# Fitting a minibinder to a DUF2067 protein

How does a small protein grip a surface that mixes oily side chains, acidic groups and exposed backbone? It has to cover the oily parts while leaving partners for any polar groups it buries. That is the problem posed by this site on a DUF2067 domain-containing protein from Ignisphaera aggregans.

Target sequence: MCRLHVYTGEISLVSDKNIYIERVFSYNCSNPTICLDLLEKIDEELPLEAELIAEFRHNKLVFRVIGLEPKVQASIVRIREYIESYMNTKRLNPQKGIKADELAKIVRKTIPMDVLAEVLRYSLKVNPRVYHSTLYVDLDLDTVIEYARHIAQVMERISHEDYPYGLKKLLLASSSLFNTNISELLNVLKDRNIISEDLELKMPWQDALKVLVEYLSEYGGFS

Starting binder, 64 residues: RKRIEIELSLPGNNKDFDKLKKIVEEFLEKNRKKESLKEFVKRLIKTLGFAGAPQTELVVKIIR

In silico complex, binder last:
Amino acid sequence: MCRLHVYTGEISLVSDKNIYIERVFSYNCSNPTICLDLLEKIDEELPLEAELIAEFRHNKLVFRVIGLEPKVQASIVRIREYIESYMNTKRLNPQKGIKADELAKIVRKTIPMDVLAEVLRYSLKVNPRVYHSTLYVDLDLDTVIEYARHIAQVMERISHEDYPYGLKKLLLASSSLFNTNISELLNVLKDRNIISEDLELKMPWQDALKVLVEYLSEYGGFS
Amino acid sequence: RKRIEIELSLPGNNKDFDKLKKIVEEFLEKNRKKESLKEFVKRLIKTLGFAGAPQTELVVKIIR
Repeated sequence: MCRLHVYTGEISLVSDKNIYIERVFSYNCSNPTICLDLLEKIDEELPLEAELIAEFRHNKLVFRVIGLEPKVQASIVRIREYIESYMNTKRLNPQKGIKADELAKIVRKTIPMDVLAEVLRYSLKVNPRVYHSTLYVDLDLDTVIEYARHIAQVMERISHEDYPYGLKKLLLASSSLFNTNISELLNVLKDRNIISEDLELKMPWQDALKVLVEYLSEYGGFS
Repeated sequence: RKRIEIELSLPGNNKDFDKLKKIVEEFLEKNRKKESLKEFVKRLIKTLGFAGAPQTELVVKIIR
């Protein structure tokens, strides 16, 4: 495991000895691009009269607010209001979802919604559901479109190969998740006894994907 | 004064480690004002691929 820690500045603290408190709250946020954009915008655009330590970790934003109690409480309200305003412009309605045909018009290619769901599940640690060709997921629309476009590109690379249906879905999902070539994926799938030498899938493709993701997470992916 | 701490945890044999290290160093040391956190994380994801995201832990802390 490799870690990088670097500093860009110092914080100067001014302390009042009366009624100095600390309050911590968190907000679920799965897409690092959205989360870090939000974190940076709070830092740059939201003046606070309390000290702030803000952190993105494990699909959460965590806010530690420190200062005089009235200032801390006002700052928490301001942060929460900013987050909700930001997210309201980006979030899919989880009750409405996005239909496959609507997404296909945006991406200009029909992609398998079950593949998109599984790619989102393992990449962003979310719980998507597909029901009647509609995707339901707690993500912003731009993120879903980004992933759909990526899957469409992977489809172009494998579309001319004559793989069995289940294996084709497995390869599409795993190639979208793992930036590696089909030959390496097929070798791993054979070595792990997920497919036969005749390219026969030995389990449903979603189960095979789970096994593959768990294996590659344990062994640090392809090298 | 503001402080940004970045922790990036990778599998031990990731072939892109040197590229990822350079991306973090460039963001923090030379071009901080020219690159947003959003742009920084997009460069990381582009290098890792979507496959790398499940195996990578990114922690960003802003001390304000």

Each effect below comes from comparing models, so structures and outcomes alike are computed rather than measured.

At the start, the binder's second strand pairs with the target's strand at A54 and F56. Its helix 2 lies against the target helix running through T33, L36 and E40, and its helix 3 reaches target L177. Mutations always refer to the binder, and each candidate is compared with the parent, the best design so far.

## Helix 3 and the N-terminal region

What consequence does A51N+P54W have for binding? Essentially none is predicted, and the parent stays. In helix 3, N51 keeps alanine's backbone hydrogen bond to target L177 and adds a hydrogen bond to the backbone of target F178. W54 trades proline's contact with target S123 for a largely oily patch including L177, F178, V213 and L216. Extra contacts need not bring a net gain.

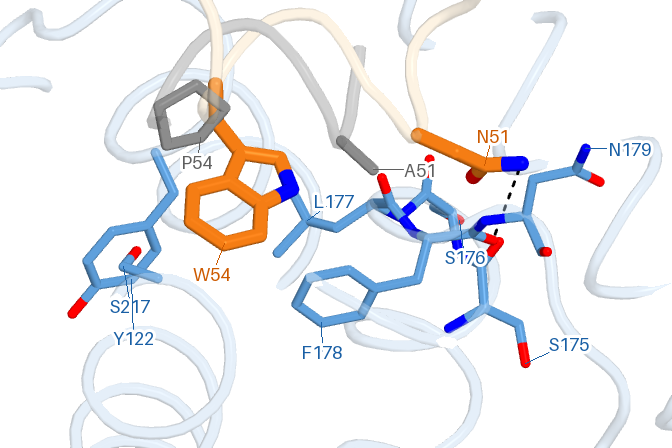
A51N+P54W beside target L177, F178, N179 and S217, with old side chains gray, new ones orange and target residues blue. Here and below, any dashes link polar atoms that lie close in one sampled model; a bond that most other predictions lack is treated as absent in the text.

Does P11T+A51L help or hurt? It is predicted to hurt badly and is dropped. The binder's loop residue P11 rests on target G220, and A51 sits against target L177 and F178, but the candidate has no reliable placement. Leucine may fit poorly, or threonine may loosen the loop.

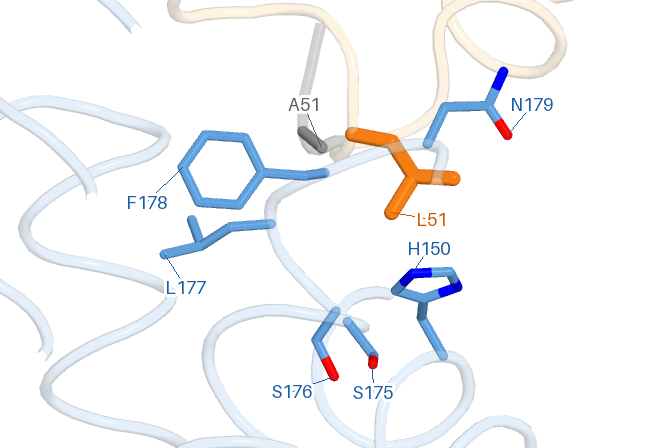
A51L near target S176, L177, F178 and N179.

Does R1K+L58Y leave the binder better or worse than the parent? Worse, by prediction, so the parent stays. The binder's terminal R1 only grazes target E10, and L58, in strand 2, lightly brushes target L36, F56 and R57. The candidate's position is uncertain, and those faint contacts do not explain the loss.

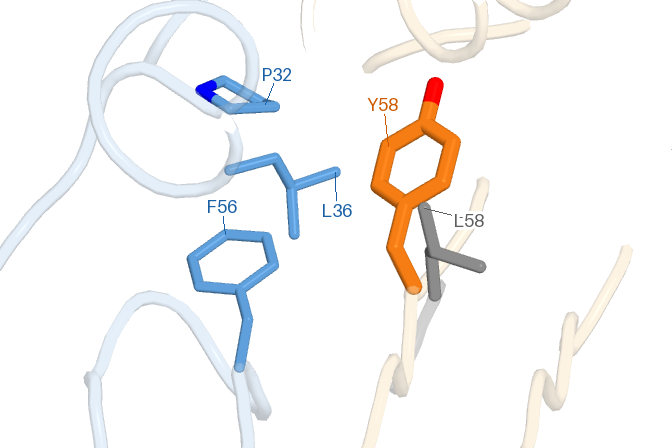
L58Y near target P32, L36 and F56.

Is the binder improved by I4H? It appears not; predicted binding falls sharply, and I4 stays. This residue in the binder's first strand makes only glancing contact with target V6, Y7 and T8. With histidine, no dependable complex emerges. Perhaps the oily isoleucine supports the binder's own fold.

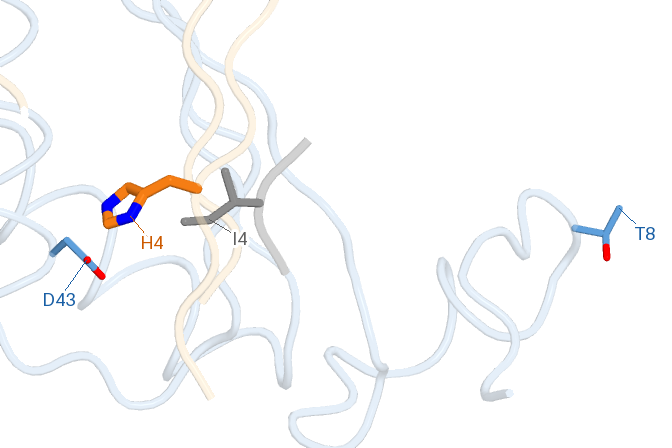
I4H with target T8 and D43.

What does L10M+A51V do to binding? Predicted binding weakens, and the pair is set aside. The binder's loop residue L10 skims target M1 and C2, while A51 bonds through its backbone to target L177. The new arrangement is unresolved. Branched valine could disturb that backbone geometry, though methionine may share the blame.

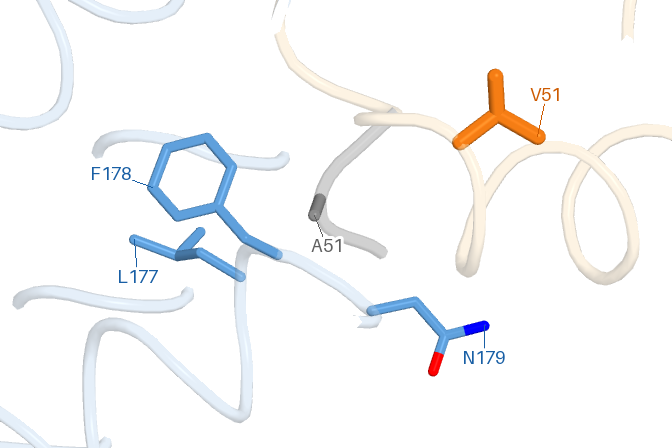
A51V laid onto the parent's pose, beside target L177, F178 and N179.

## Helix 2, strand 2 and the chain's tip

Does R1L+V41T help or hurt? Neither, in the prediction, so the parent is retained. The binder's first residue loses its faint touch on target E10. In helix 2, T41 contacts target P32, T33 and L36 just as valine does. The two side chains share a shape, and this spot seems to tolerate a hydroxyl.

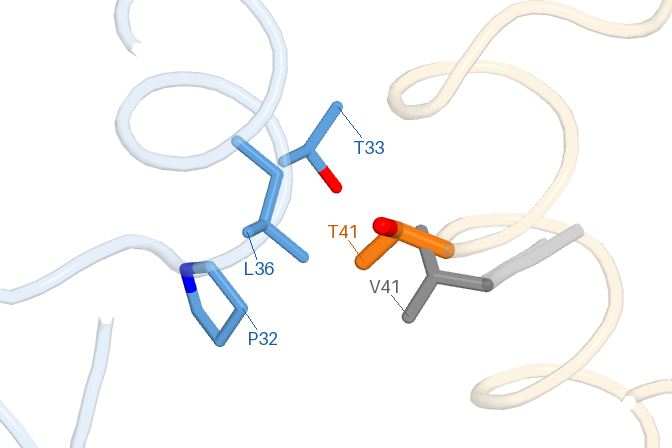
V41T against target P32, T33 and L36.

Is predicted binding better or worse with K2R+L58Q? Far worse, and neither mutation is kept. The binder's K2 forms a salt bridge with target D43, and arginine preserves the charge, yet the candidate finds no convincing position. Polar glutamine may be a poor substitute for L58 in strand 2, but the pair does not isolate it.

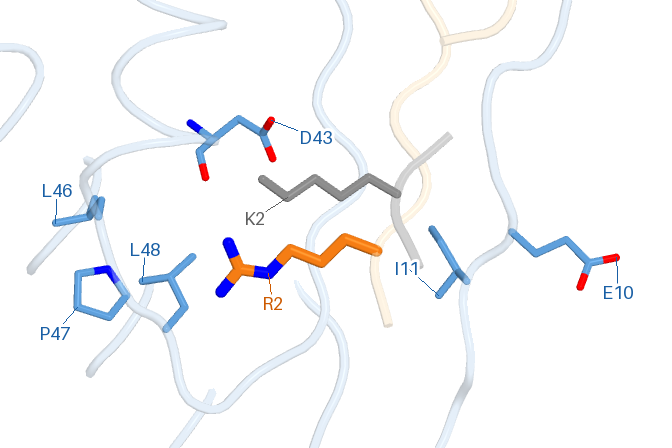
K2R laid onto the parent's pose, near target E10, D43 and L46.

Is the binder improved by K38T+E57I? Apparently not; modelled binding worsens, and the parent stands. In the binder, helix 2's K38 lies on target T33 and D37, and strand 2's E57 on target H58. The new contacts cannot be read with confidence. Losing a positive charge beside an aspartate is one plausible cost.

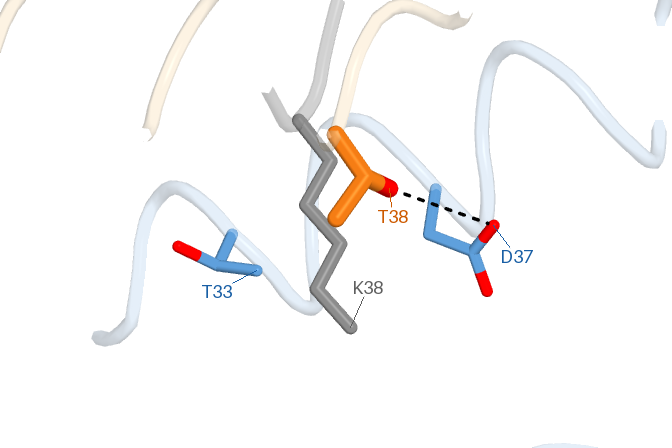
K38T beside target T33 and D37.

What consequence does E57R have? Binding is predicted to weaken, so glutamate stays. The new arginine still lies against target H58 and even hydrogen-bonds to it, while the binder shifts position. The charge reversal or the shift may cost more than the bond returns.

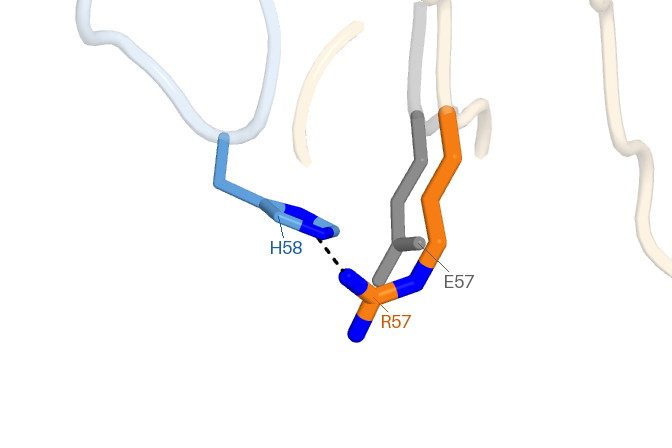
E57R beside target H58.

Does K2L+R32M help or hurt? The prediction says it hurts greatly, and it is discarded. Leucine cannot make the salt bridge from the binder's K2 to target D43, and the binder's loop residue R32 has no lasting target contact in this parent. No trustworthy placement results. Removing two positive charges may suit this acidic site poorly.

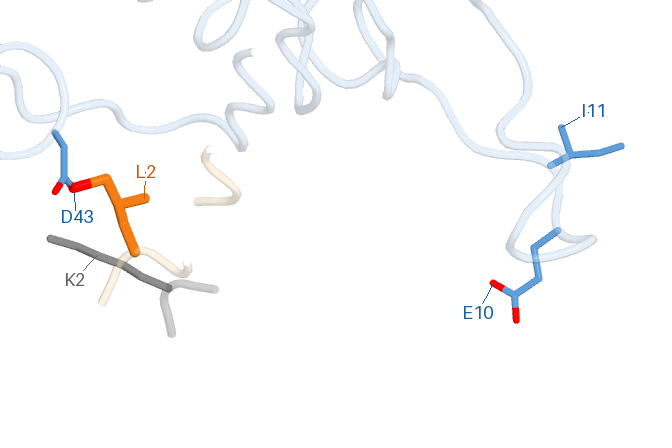
K2L near target E10, I11 and D43.

## Around target L177

Does A51G leave the binder better or worse off? Better, by prediction, and it becomes the parent. Glycine gives up alanine's packing on target L177 and F178 but keeps the backbone hydrogen bond to L177. The binder shifts: its T47 gains a backbone hydrogen bond to target N179, its P54 meets target G220, and its R64 meets target L48. Since the earlier asparagine was tolerated, size alone is an unlikely explanation. Glycine's backbone freedom may let this segment settle more favorably.

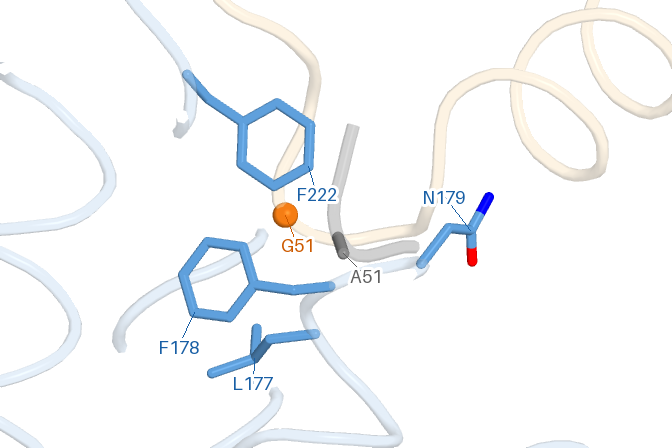
A51G beside target L177, F178 and N179.

Is the binder improved by F50Y? It appears not; predicted binding is about unchanged, and F50 stays. Both rings, in the binder's helix 3, pack on target Y147 and H150, with a backbone hydrogen bond to target S123. Tyrosine adds a hydrogen bond to target E146 and a backbone bond to target L177 as the binder moves. The hydroxyl's new bond may merely repay the loss of its water partners.

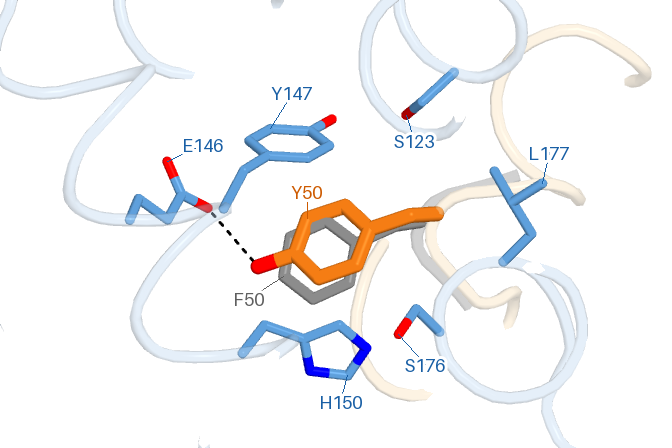
F50Y among target S123, E146, Y147, H150 and L177.

## The target's helical face and its neighbors

What does V41A+K61R do to binding? Predicted binding strengthens, and this candidate becomes the parent. In helix 2, A41 keeps valine's contact with target L36 but leaves P32 and T33, and the binder's I45 now reaches target P32. In strand 2, R61 retains lysine's packing on target I53 and adds a salt bridge to target E55, despite the like charge of target R57 nearby. The helix's new fit, the charge pair or both could be responsible.

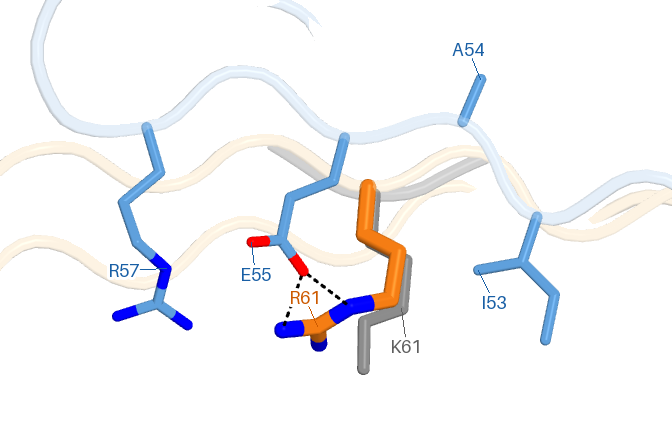
K61R beside target I53, E55 and R57.

Does L37N+P54V help or hurt? It hurts severely in the model and is dropped. In helix 2, N37 keeps leucine's contacts with target L36 and E40 and adds a hydrogen bond to L36's backbone. V54 moves from target G220 to Y122. Elsewhere, the binder's I45 leaves target P32, its L58 leaves target F56, and its F50 loses a backbone bond to target L177. A polar amide may be poor cover for target L36, though valine could also unsettle helix 3.

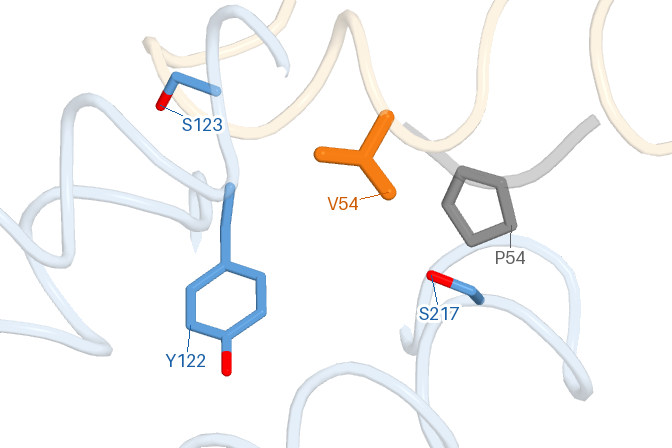
P54V near target Y122, S123 and S217, with the old binder laid onto the new pose.

Is the binder better or worse with K46G+G49Q? Much worse, as predicted, so the parent holds. The binder's K46, in helix 2, and G49, in the following loop, only brush the target around N179, and their replacements make no steady contact. The binder shifts, and its T47, F50 and G51 lose backbone hydrogen bonds to target N179, S123 and L177, respectively. Moving the glycine probably reshapes the turn that presents these groups.

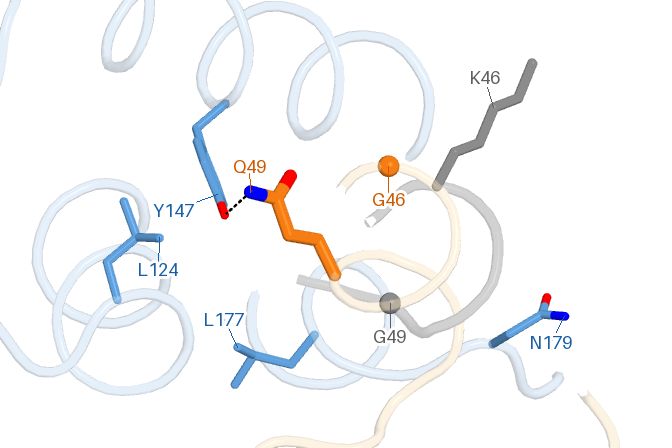
K46G+G49Q near target L124, Y147, L177 and N179.

Is the binder improved by N31G+A53L? It appears so in the prediction, and the candidate becomes the parent. The binder's loop position 31 stays clear of the target, while L53, in helix 3, reaches target P32, which alanine does not. The binder's R32 gains salt bridges to target E40 and D43, although its T47 loses the bond to target N179 and its P54 leaves target G220. Glycine may free the loop while leucine adds oily packing; their shares cannot be separated.

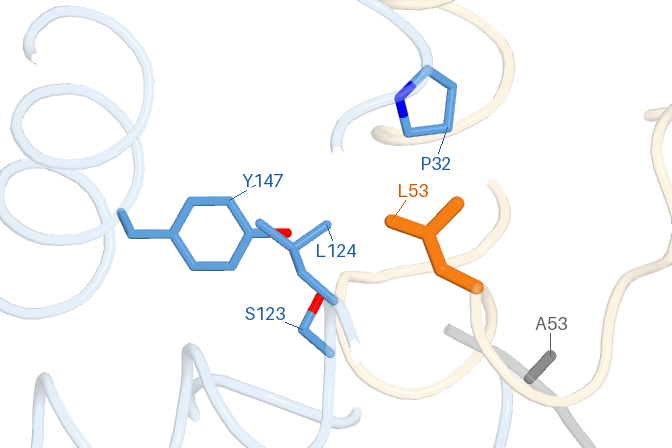
A53L near target P32, S123, L124 and Y147, with the old binder laid onto the new pose.

What consequence does E7Q+L53T have? Predicted binding becomes much weaker, and the parent is kept. Position 7, in the binder's first strand, makes no steady target contact in either form. T53 loses leucine's hold on target P32 and only grazes G220. The binder's F50 also stops packing on target L177, and its P54 moves from target S123 and K125 to S217. A short, polar, branched side chain probably suits this helix position poorly, though E7Q may contribute.

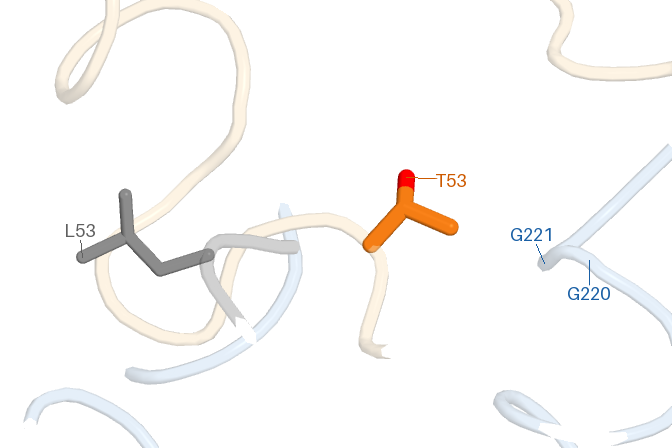
L53T near target G220 and G221, with the old binder laid onto the new pose.

## The whole interface

The best design carries N31G+V41A+A51G+A53L+K61R. It is predicted to bind far better than the start, with a confidently modelled interface.

Final sequence: RKRIEIELSLPGNNKDFDKLKKIVEEFLEKGRKKESLKEFAKRLIKTLGFGGLPQTELVVRIIR

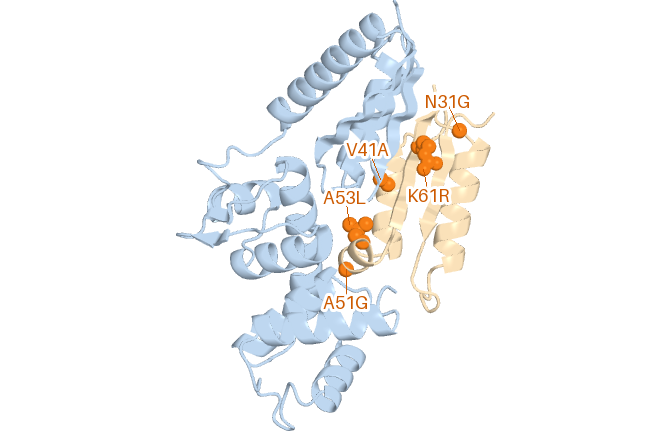
The final complex, with the target pale blue, the binder pale orange and side chains that differ from the start as orange spheres.

What does this target want? The predictions favor a strand whose V60, I62 and R64 pair with the backbone of target F56, A54 and L52, with the valine and isoleucine covering target L36 and L39. They favor oily binder side chains at 37, against target L36, and at 53, against target P32, while alanine suffices at 41. Binder position 50 suits an aromatic ring on target Y147 and H150, and position 51 suits glycine, bonded to the backbone of target L177. Positive side chains at binder positions 32, 38, 61 and 64 face the target's acidic E40, D37, E55 and D43.

The predictions argue against histidine at binder position 4 and arginine at 57. With less certainty, because these mutations come in pairs, they also disfavor leucine or valine at 51, polar replacements at 37, 53 or 58, changes to K2, and moving the glycine out of position 49.